The binder covers a patch of helices and loops on a radical SAM protein from Pseudomonadota, where methionines and aromatic rings lie among charged side chains.

Target sequence: MFSMVEIEVNSRCNRRCDYCPNVIEPRKAPKMMKPEQFERILDRLVEADFSGRLSYHFYNEPLLHPKLPDFVGRVRERLPRVRQILYSNGDFLTDEKYHLLHERGIERFIITQHDGNPGEPKPNLVWLTPQLLKLTSRAGTVEAGPPVAPGVSCFAPSDMLIITITGNVVLCYEDSREEVVMGNVFDTPIMDIWMSPAFRAAREALTDGDRTVSEICRRCNNRAHQTSEAFDYVL

Starting minibinder, 70 residues: GEETKEALIKARRKSKFKFEDILFALFVALHKAKKAGDEEAAKAVRKALREVNREYKRINREFIAMIKAQ

Folding the sequences together gives this model.
Amino acid sequence: MFSMVEIEVNSRCNRRCDYCPNVIEPRKAPKMMKPEQFERILDRLVEADFSGRLSYHFYNEPLLHPKLPDFVGRVRERLPRVRQILYSNGDFLTDEKYHLLHERGIERFIITQHDGNPGEPKPNLVWLTPQLLKLTSRAGTVEAGPPVAPGVSCFAPSDMLIITITGNVVLCYEDSREEVVMGNVFDTPIMDIWMSPAFRAAREALTDGDRTVSEICRRCNNRAHQTSEAFDYVL
Amino acid sequence: GEETKEALIKARRKSKFKFEDILFALFVALHKAKKAGDEEAAKAVRKALREVNREYKRINREFIAMIKAQ
């Protein structure tokens, strides 16, 4: 079963990085996920008995959501075994916000400083620079090098469940345009989506390196998931 | 070596798919039992879910150990 969940809590970013697909083709979805919608996603995760890792990003800055600390607290209350990880550019991560989010349940902060200037060290915080990022083509949305060679395995659709701001489950986080929608959590239980014939067929084919399962996989140059382990995917 | 490590990683993933199929069938059975109000069937299915999850975790640890030994 999936070990990681990503939830796009808002569709906006305060930075305009050249390699971000949200800059190249802005997402037109609702700006902010409503608290009621977030609670419905939690209902789905409880139904699935999820206890893996959860993050709040897609191609957005999650700190732009004014209710993010509340969402973090609700996850800890309803899903106490879930490990919460914040991926952010850090621009709105004051010391006060860091302590609040940690207190509410963020276990680890992964902060990408796009200017290449890491901030002060903090417990449970890792600073990254753009040079440490593995830039990808974002399924052809961003120019970032040639596709992965045929026959090379990909385990991202085997490990990760990606929920966009409208409740869509996409095949992979590389699908910024939502070209391959597997279902919607507002209409369908997560386990029915995950175990759908299309999603199972995609995971099995990609395990064998068959990237023809979708056009996004055919165009993809992301190499991060060739040896992905459920015990070791952080950073 | 490297080919053996890759084969073990794939074998671990294919084993996970088989367990997912079994777990999903049990989730469907649990939903059916709960909808029917059949408490004894629901209890039996939850026990089976715990047993299958225990076996999956055991096998997964064995695969991880074999992969690390490469």
């Amino acid at each position: 079963m999936f070990s990681m969940v990503e939830i796009e809590v808002n569709s906006r970013c305060n930075r305009r990085c050249d390699y971000c697909p949200n800059v190249i083709e802005p997402r037109k979805a609702p700006k902010m996920m409503k608290p009621e919608q977030f609670e419905r996603i939690l209902d789905r995760l409880v139904e699935a008995d999820f206890s893996g890792r959860l993050s709040y990003h897609f191609y957005n800055e999650p700190l732009l959501h004014p209710k993010l600390p509340d969402f973090v607290g609700r996850v800890r209350e309803r899903l106490p075994r879930v490990r919460q990880i914040l991926y952010s550019n850090g621009d709105f991560l004051t010391d006060e916000k860091y302590h609040l989010l940690h207190e509410r349940g963020i276990e680890r902060f992964i902060i990408t400083q796009h200017d290449g200037n890491p901030g002060e060290p903090k417990p449970n915080l890792v600073w990254l620079t753009p040079q440490l990022l593995k830039l990808t083509s974002r399924a052809g949305t961003v120019e970032a090098g040639p596709p992965v060679a045929p026959g090379v395995s990909c385990f991202a659709p085997s490990d990760m469940l990606i929920i966009t701001i409208t409740g869509n489950v996409v095949l992979c986080y590389e699908d910024s345009r939502e070209e391959v929608v597997m279902g919607n959590v507002f209409d369908t239980p997560i386990m029915d989506i995950w175990m759908s014939p299309a999603f199972r067929a995609a995971r099995e084919a990609l395990t064998d390196g068959d990237r023809t399962v979708s056009e996004i996989c055919r165009r993809c140059n992301n190499r991060a998931h060739q040896t992905s382990e459920a015990f070791d995917y952080v950073l | 070596g490297e080919e053996t490590k890759e084969a073990l990683i794939k074998a671990r993933r294919k084993s996970k798919f088989k367990f997912e199929d079994i777990l999903f069938a049990l989730f469907v059975a649990l939903h059916k039992a709960k909808k029917a109000g059949d408490e004894e069937a629901a209890k039996a299915v939850r026990k089976a879910l715990r047993e299958v999850n225990r076996e999956y975790k055991r096998i997964n640890r064995e695969f991880i150990a074999m992969i690390k030994a490469q």

All structures and binding effects here are predictions, and experiments might show something different.

Q: The binder's F24, on helix 1, rests against the target's M191 and M195. How does F24L fare?

A: It ranks far lower than the start, and the binder cannot be placed reliably. Leucine is still hydrophobic, but probably lacks the broad face that lets a ring lie across the methionines.

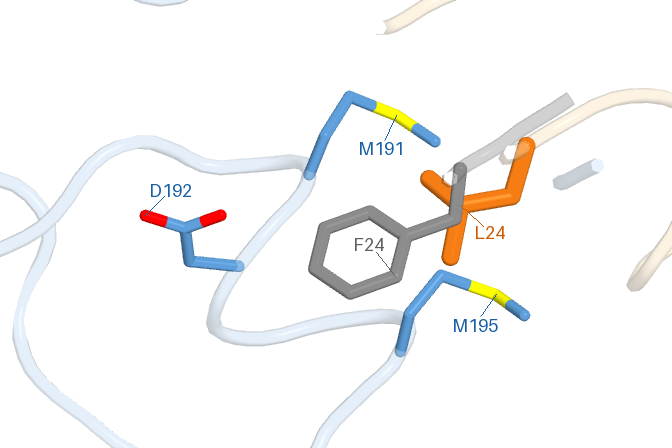
F24L near target M191 and M195, with the old side chain gray, the new one orange and target residues blue. These views use one predicted model apiece and draw its polar contacts as dashes; the text follows the consensus of the predictions, so the two can differ.

Q: The binder's R13 lies against target F155 and forms a salt bridge with D159. What does R13K do?

A: The calculation strongly disfavors it and finds no dependable pose. Positive charge alone seems insufficient, since lysine lacks arginine's flat end group, which can both pack and donate hydrogen bonds.

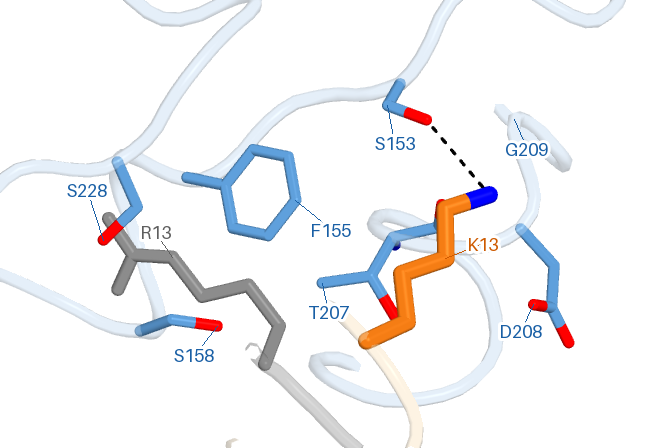
R13K with target F155, S158 and T207.

Q: F24V puts valine where the binder's ring meets target M191 and M195. Where does it rank?

A: Far lower than the start, with its placement uncertain. Valine is probably too short to cover the methionines, and its branching next to the backbone suits helices poorly.

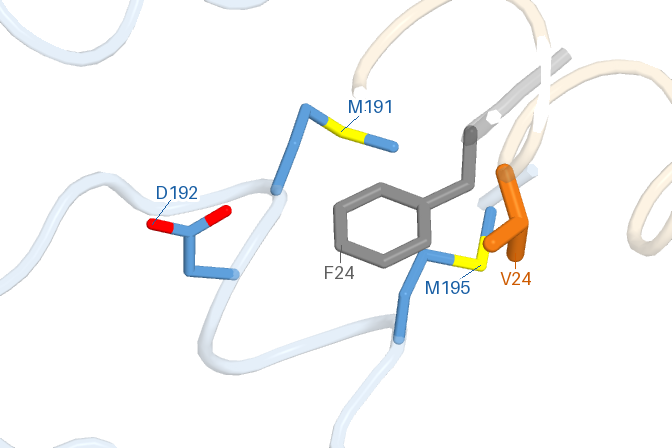
F24V with target M191, D192 and M195.

Q: The binder's F17 sits against R203, E204 and T207 on a target helix. What happens with F17Q?

A: The design is heavily disfavored, and no clear binding arrangement emerges. Even polar target residues offer nonpolar carbon along their side chains, which a ring likely covers better than an amide.

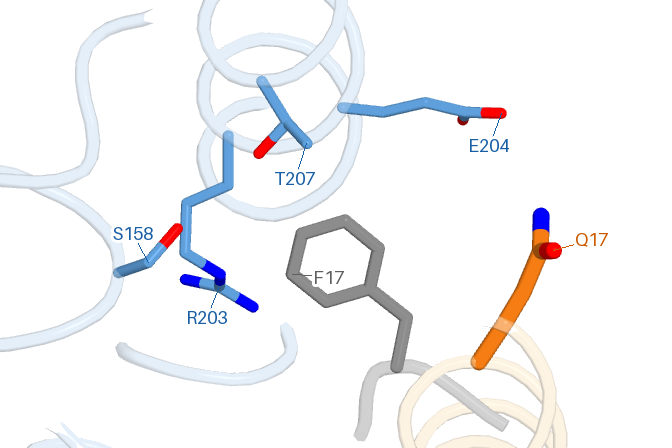
F17Q with target R203, E204 and T207.

Q: What if F17E brings an acid to that ring's place beside target R203, E204 and T207?

A: It ranks far lower than the start and yields no trustworthy pose. Any attraction to R203 presumably fails to repay the lost packing, and E204 may repel the new charge.

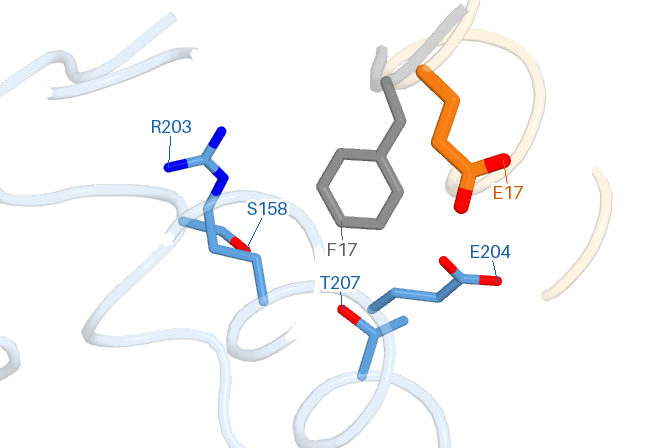
F17E with target S158, R203, E204 and T207.

Q: Farther along helix 1, the binder's F27 touches target M191. How does F27I compare?

A: The calculation disfavors it by a wide margin, leaving the binder's position unresolved. Isoleucine may not reach the methionine as well as the ring does.

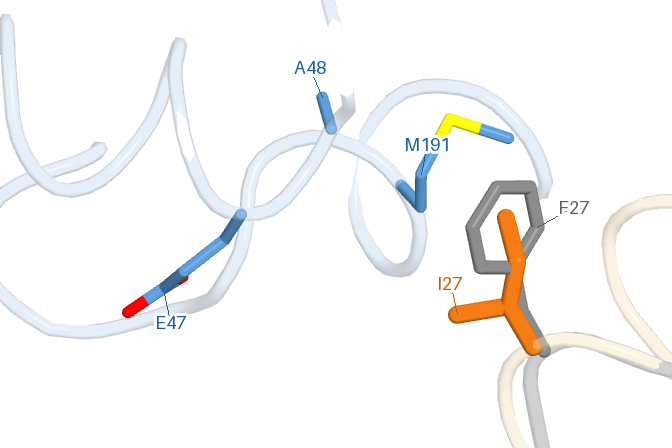
F27I laid onto the earlier design's pose, with target E47, A48 and M191.

Q: The binder's K16 touches target M1, hydrogen bonds to the backbones of M1 and S158, and pairs with D159. What follows from K16W?

A: This design ranks far higher and becomes the best design so far, so W16 is carried forward. The tryptophan only grazes M1 and D159, so its own contacts do not explain the gain. Elsewhere, target R200 gains packing and a backbone hydrogen bond from binder F17, plus a salt bridge from binder E20. The swap may let the helix settle more snugly.

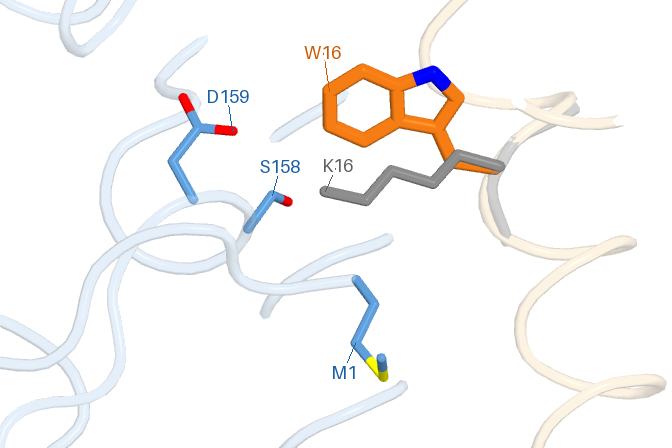
K16W with target M1, S158 and D159.

Q: The binder's E20 now hydrogen bonds to target W194, lies against W194 and M195, and forms salt bridges with R200 and R203. How does E20F fare?

A: It ranks far lower than the K16W design, with no reliable placement. Phenylalanine can replace neither the hydrogen bond nor the salt bridges, and may crowd the site.

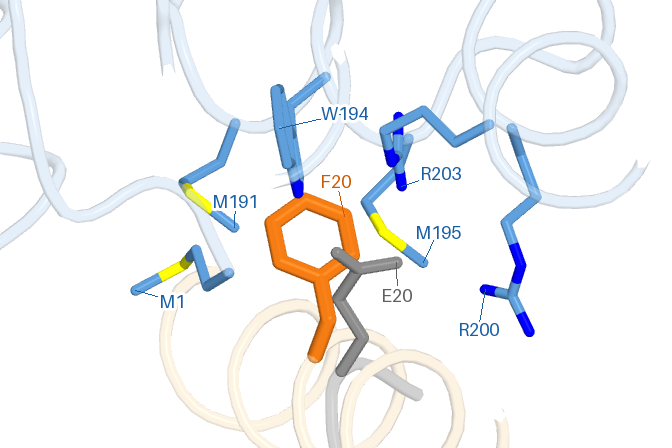
E20F laid onto the earlier design's pose, with target W194, M195, R200 and R203.

Q: The binder's R13 now contacts target F155 and S228, pairs with D159 and hydrogen bonds to the S228 backbone. What does R13M do?

A: The swap is strongly disfavored. Methionine nestles against target F155, S158 and T207, and binder W16 gains contact with M1, but the bonds to D159 and S228 vanish. Packing alone apparently cannot make up for them.

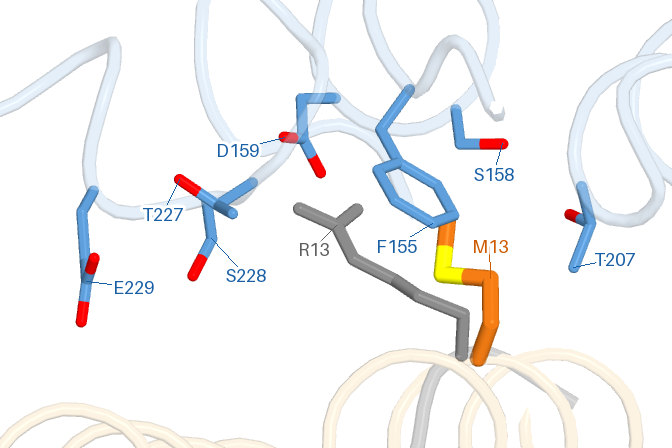
R13M with target F155, S158, D159 and S228.

Q: With W16 present, binder F17 covers target R200, R203, E204 and T207, and its backbone bonds to R200. How does F17E do in this setting?

A: Again it ranks far lower, and the complex is poorly defined. W16 does not appear to relieve the need for a nonpolar ring here.

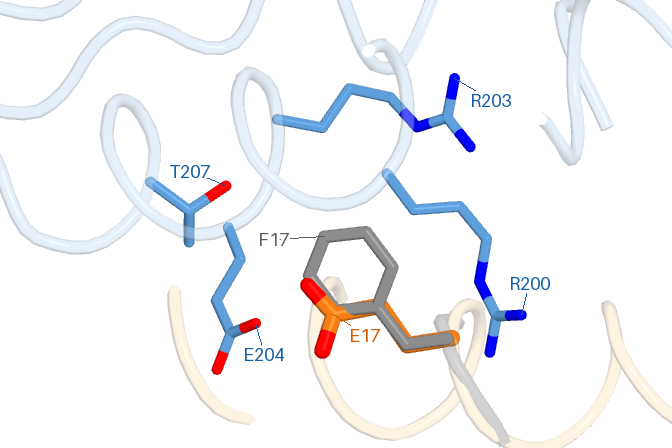
F17E with target R200, R203, E204 and T207.

Q: F17Y adds a hydroxyl to the binder ring that covers those same target residues. What is the result?

A: The calculation strongly disfavors it and settles on no convincing pose. The hydroxyl may lack room, or become buried without a partner.

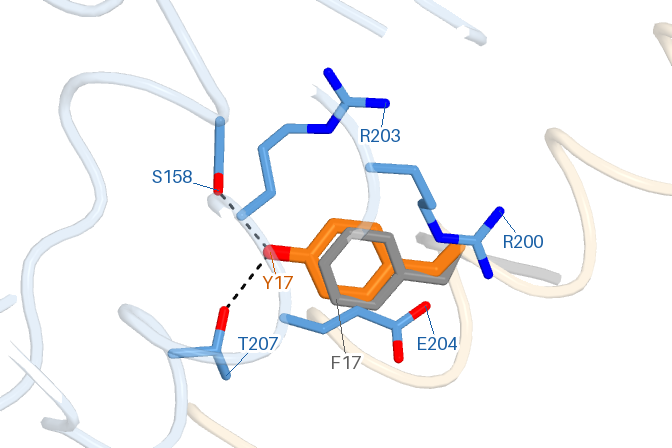
F17Y with target S158, R200, R203, E204 and T207.

Q: Binder F24 still rests on target M191 and M195. Where does F24N rank?

A: Far lower than the best design so far. The binder shifts, and asparagine hydrogen bonds to target W194 and the M1 backbone while touching W194 and M195. Binder F27 loses contact with target A48 and M191, and F17 loses its backbone bond to R200. The new bonds seem a poor trade for the packing around M191.

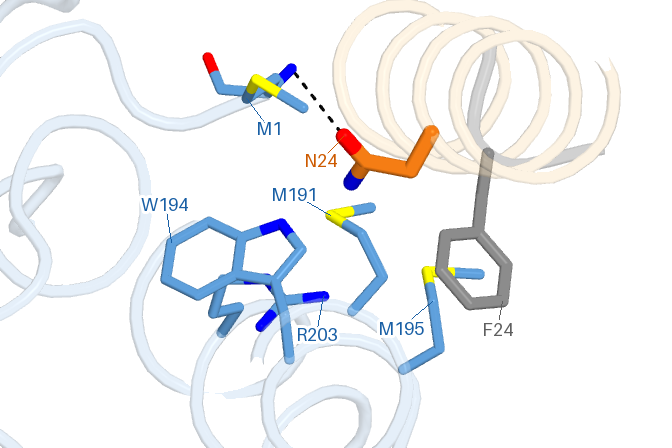
F24N with the old binder laid onto the new pose, showing target M1, M191, W194 and M195.

Q: F17I offers a branched hydrocarbon where the binder's ring meets target R200, R203, E204 and T207. How does it compare?

A: It is heavily disfavored, and its docking is uncertain. Taken with the other swaps here, this suggests that the site needs phenylalanine's shape as well as its nonpolar character.

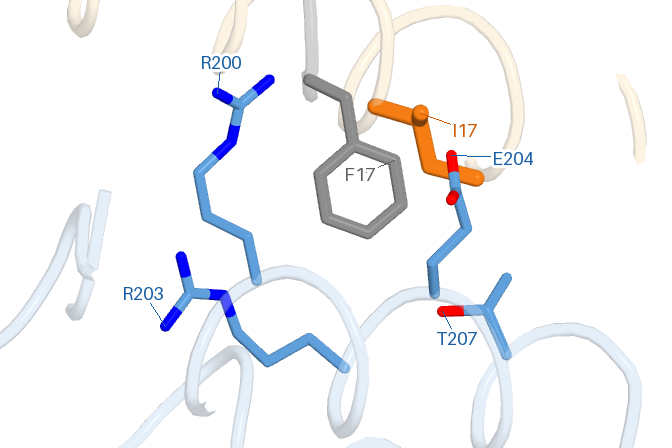
F17I with target R200, R203, E204 and T207.

Q: R13Y replaces the binder arginine that contacts target F155, D159 and S228. What happens?

A: The design ranks higher, and Y13 joins W16 in the best design so far. Tyrosine lies against target F155, S158 and D159 and hydrogen bonds to D159. Binder K14 gains contact with target T207, and W16 with M1, while E20 gains a bond to the M1 backbone and loses its salt bridge to R200. Tyrosine and arginine both combine a flat group with a hydrogen bond donor, which may be why they outrank lysine and methionine.

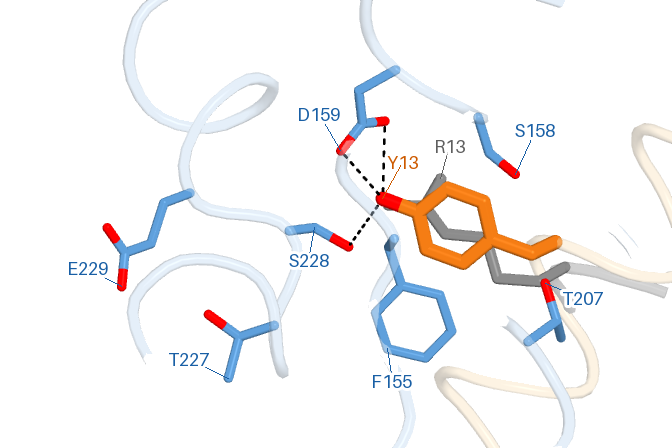
R13Y with target F155, S158 and D159.

Q: On helix 2, the binder's K57 only brushes target S51. What does K57Y do?

A: It ranks far lower. Tyrosine likewise just skims S51, and binder W16 loses its packing against target M1. These small changes do not explain so large a drop.

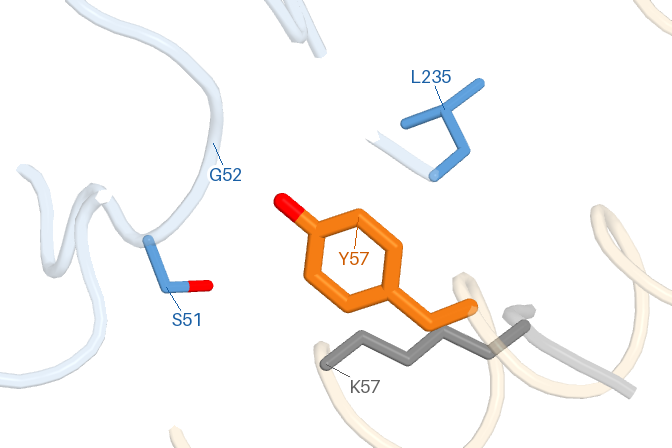
K57Y with target S51, G52 and L235.

Q: The binder's L49, also on helix 2, has no lasting contact with the target. How does L49Y fare?

A: The calculation favors it, and Y49 is carried forward with Y13 and W16. The tyrosine lies against target A48 and D49 and hydrogen bonds to the A48 backbone. Binder R46 gains bonds to the backbones of target V46 and E47, F27 trades A48 and D49 for P189, and K14 loses contact with T207. The longer side chain probably helps helix 2 engage the target.

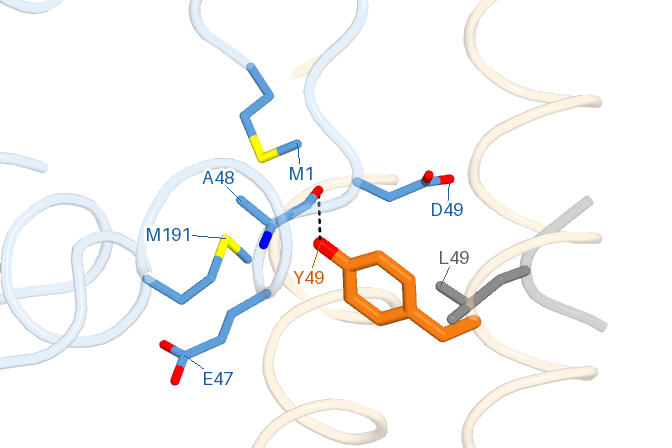
L49Y with target E47, A48 and D49.

Q: Binder F27 now rests on target P189 and M191. What follows from F27K?

A: This design ranks lower than the best design so far. Lysine finds no steady partner, binder E20 loses packing against target M1 and W194, and binder L23 parts from M1. Binder K10 gains contact with target T207 and K14 pairs with E204, but these apparently do not offset the lost hydrophobic cover.

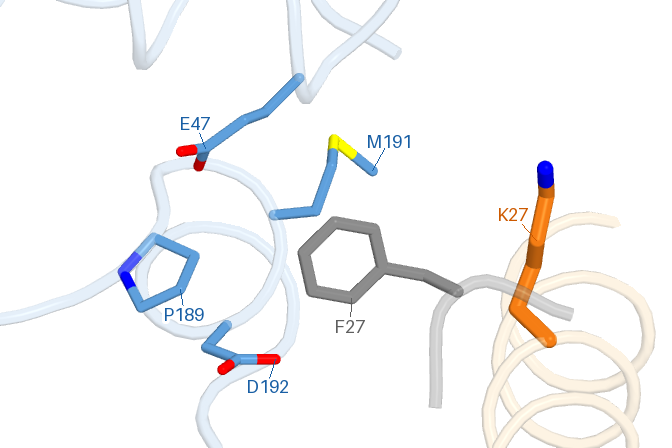
F27K with target P189, M191 and D192.

The best design overall carries R13Y, K16W and L49Y. It ranks far higher than the start, and its interface is predicted with confidence.

Final sequence: GEETKEALIKARYKSWFKFEDILFALFVALHKAKKAGDEEAAKAVRKAYREVNREYKRINREFIAMIKAQ

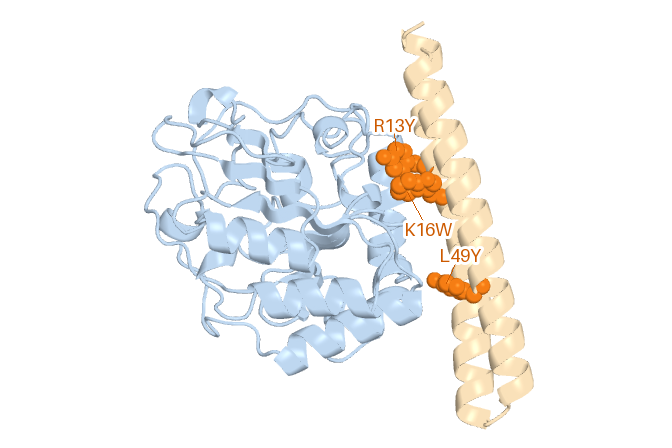
The final complex, with the target pale blue, the binder pale orange and side chains that differ from the start as orange spheres.

The predictions favor a binder whose first helix carries the interface, with phenylalanine at 17 against target R203, E204 and T207, at 24 against M191 and M195, and at 27 against P189 and M191. Among these rings, they favor glutamate at 20 to bond with target W194 and R203. Position 13 does best with a flat side chain that covers target F155 and bonds to D159, especially tyrosine. Tryptophan is strongly preferred to lysine at 16, though its role may be indirect. On helix 2, tyrosine at 49 extends the interface along target A48 and D49.

The predictions advise against trading the binder's phenylalanines for aliphatic or polar side chains, or even for tyrosine at 17. They also disfavor phenylalanine at 20, lysine or methionine at 13, and tyrosine at 57.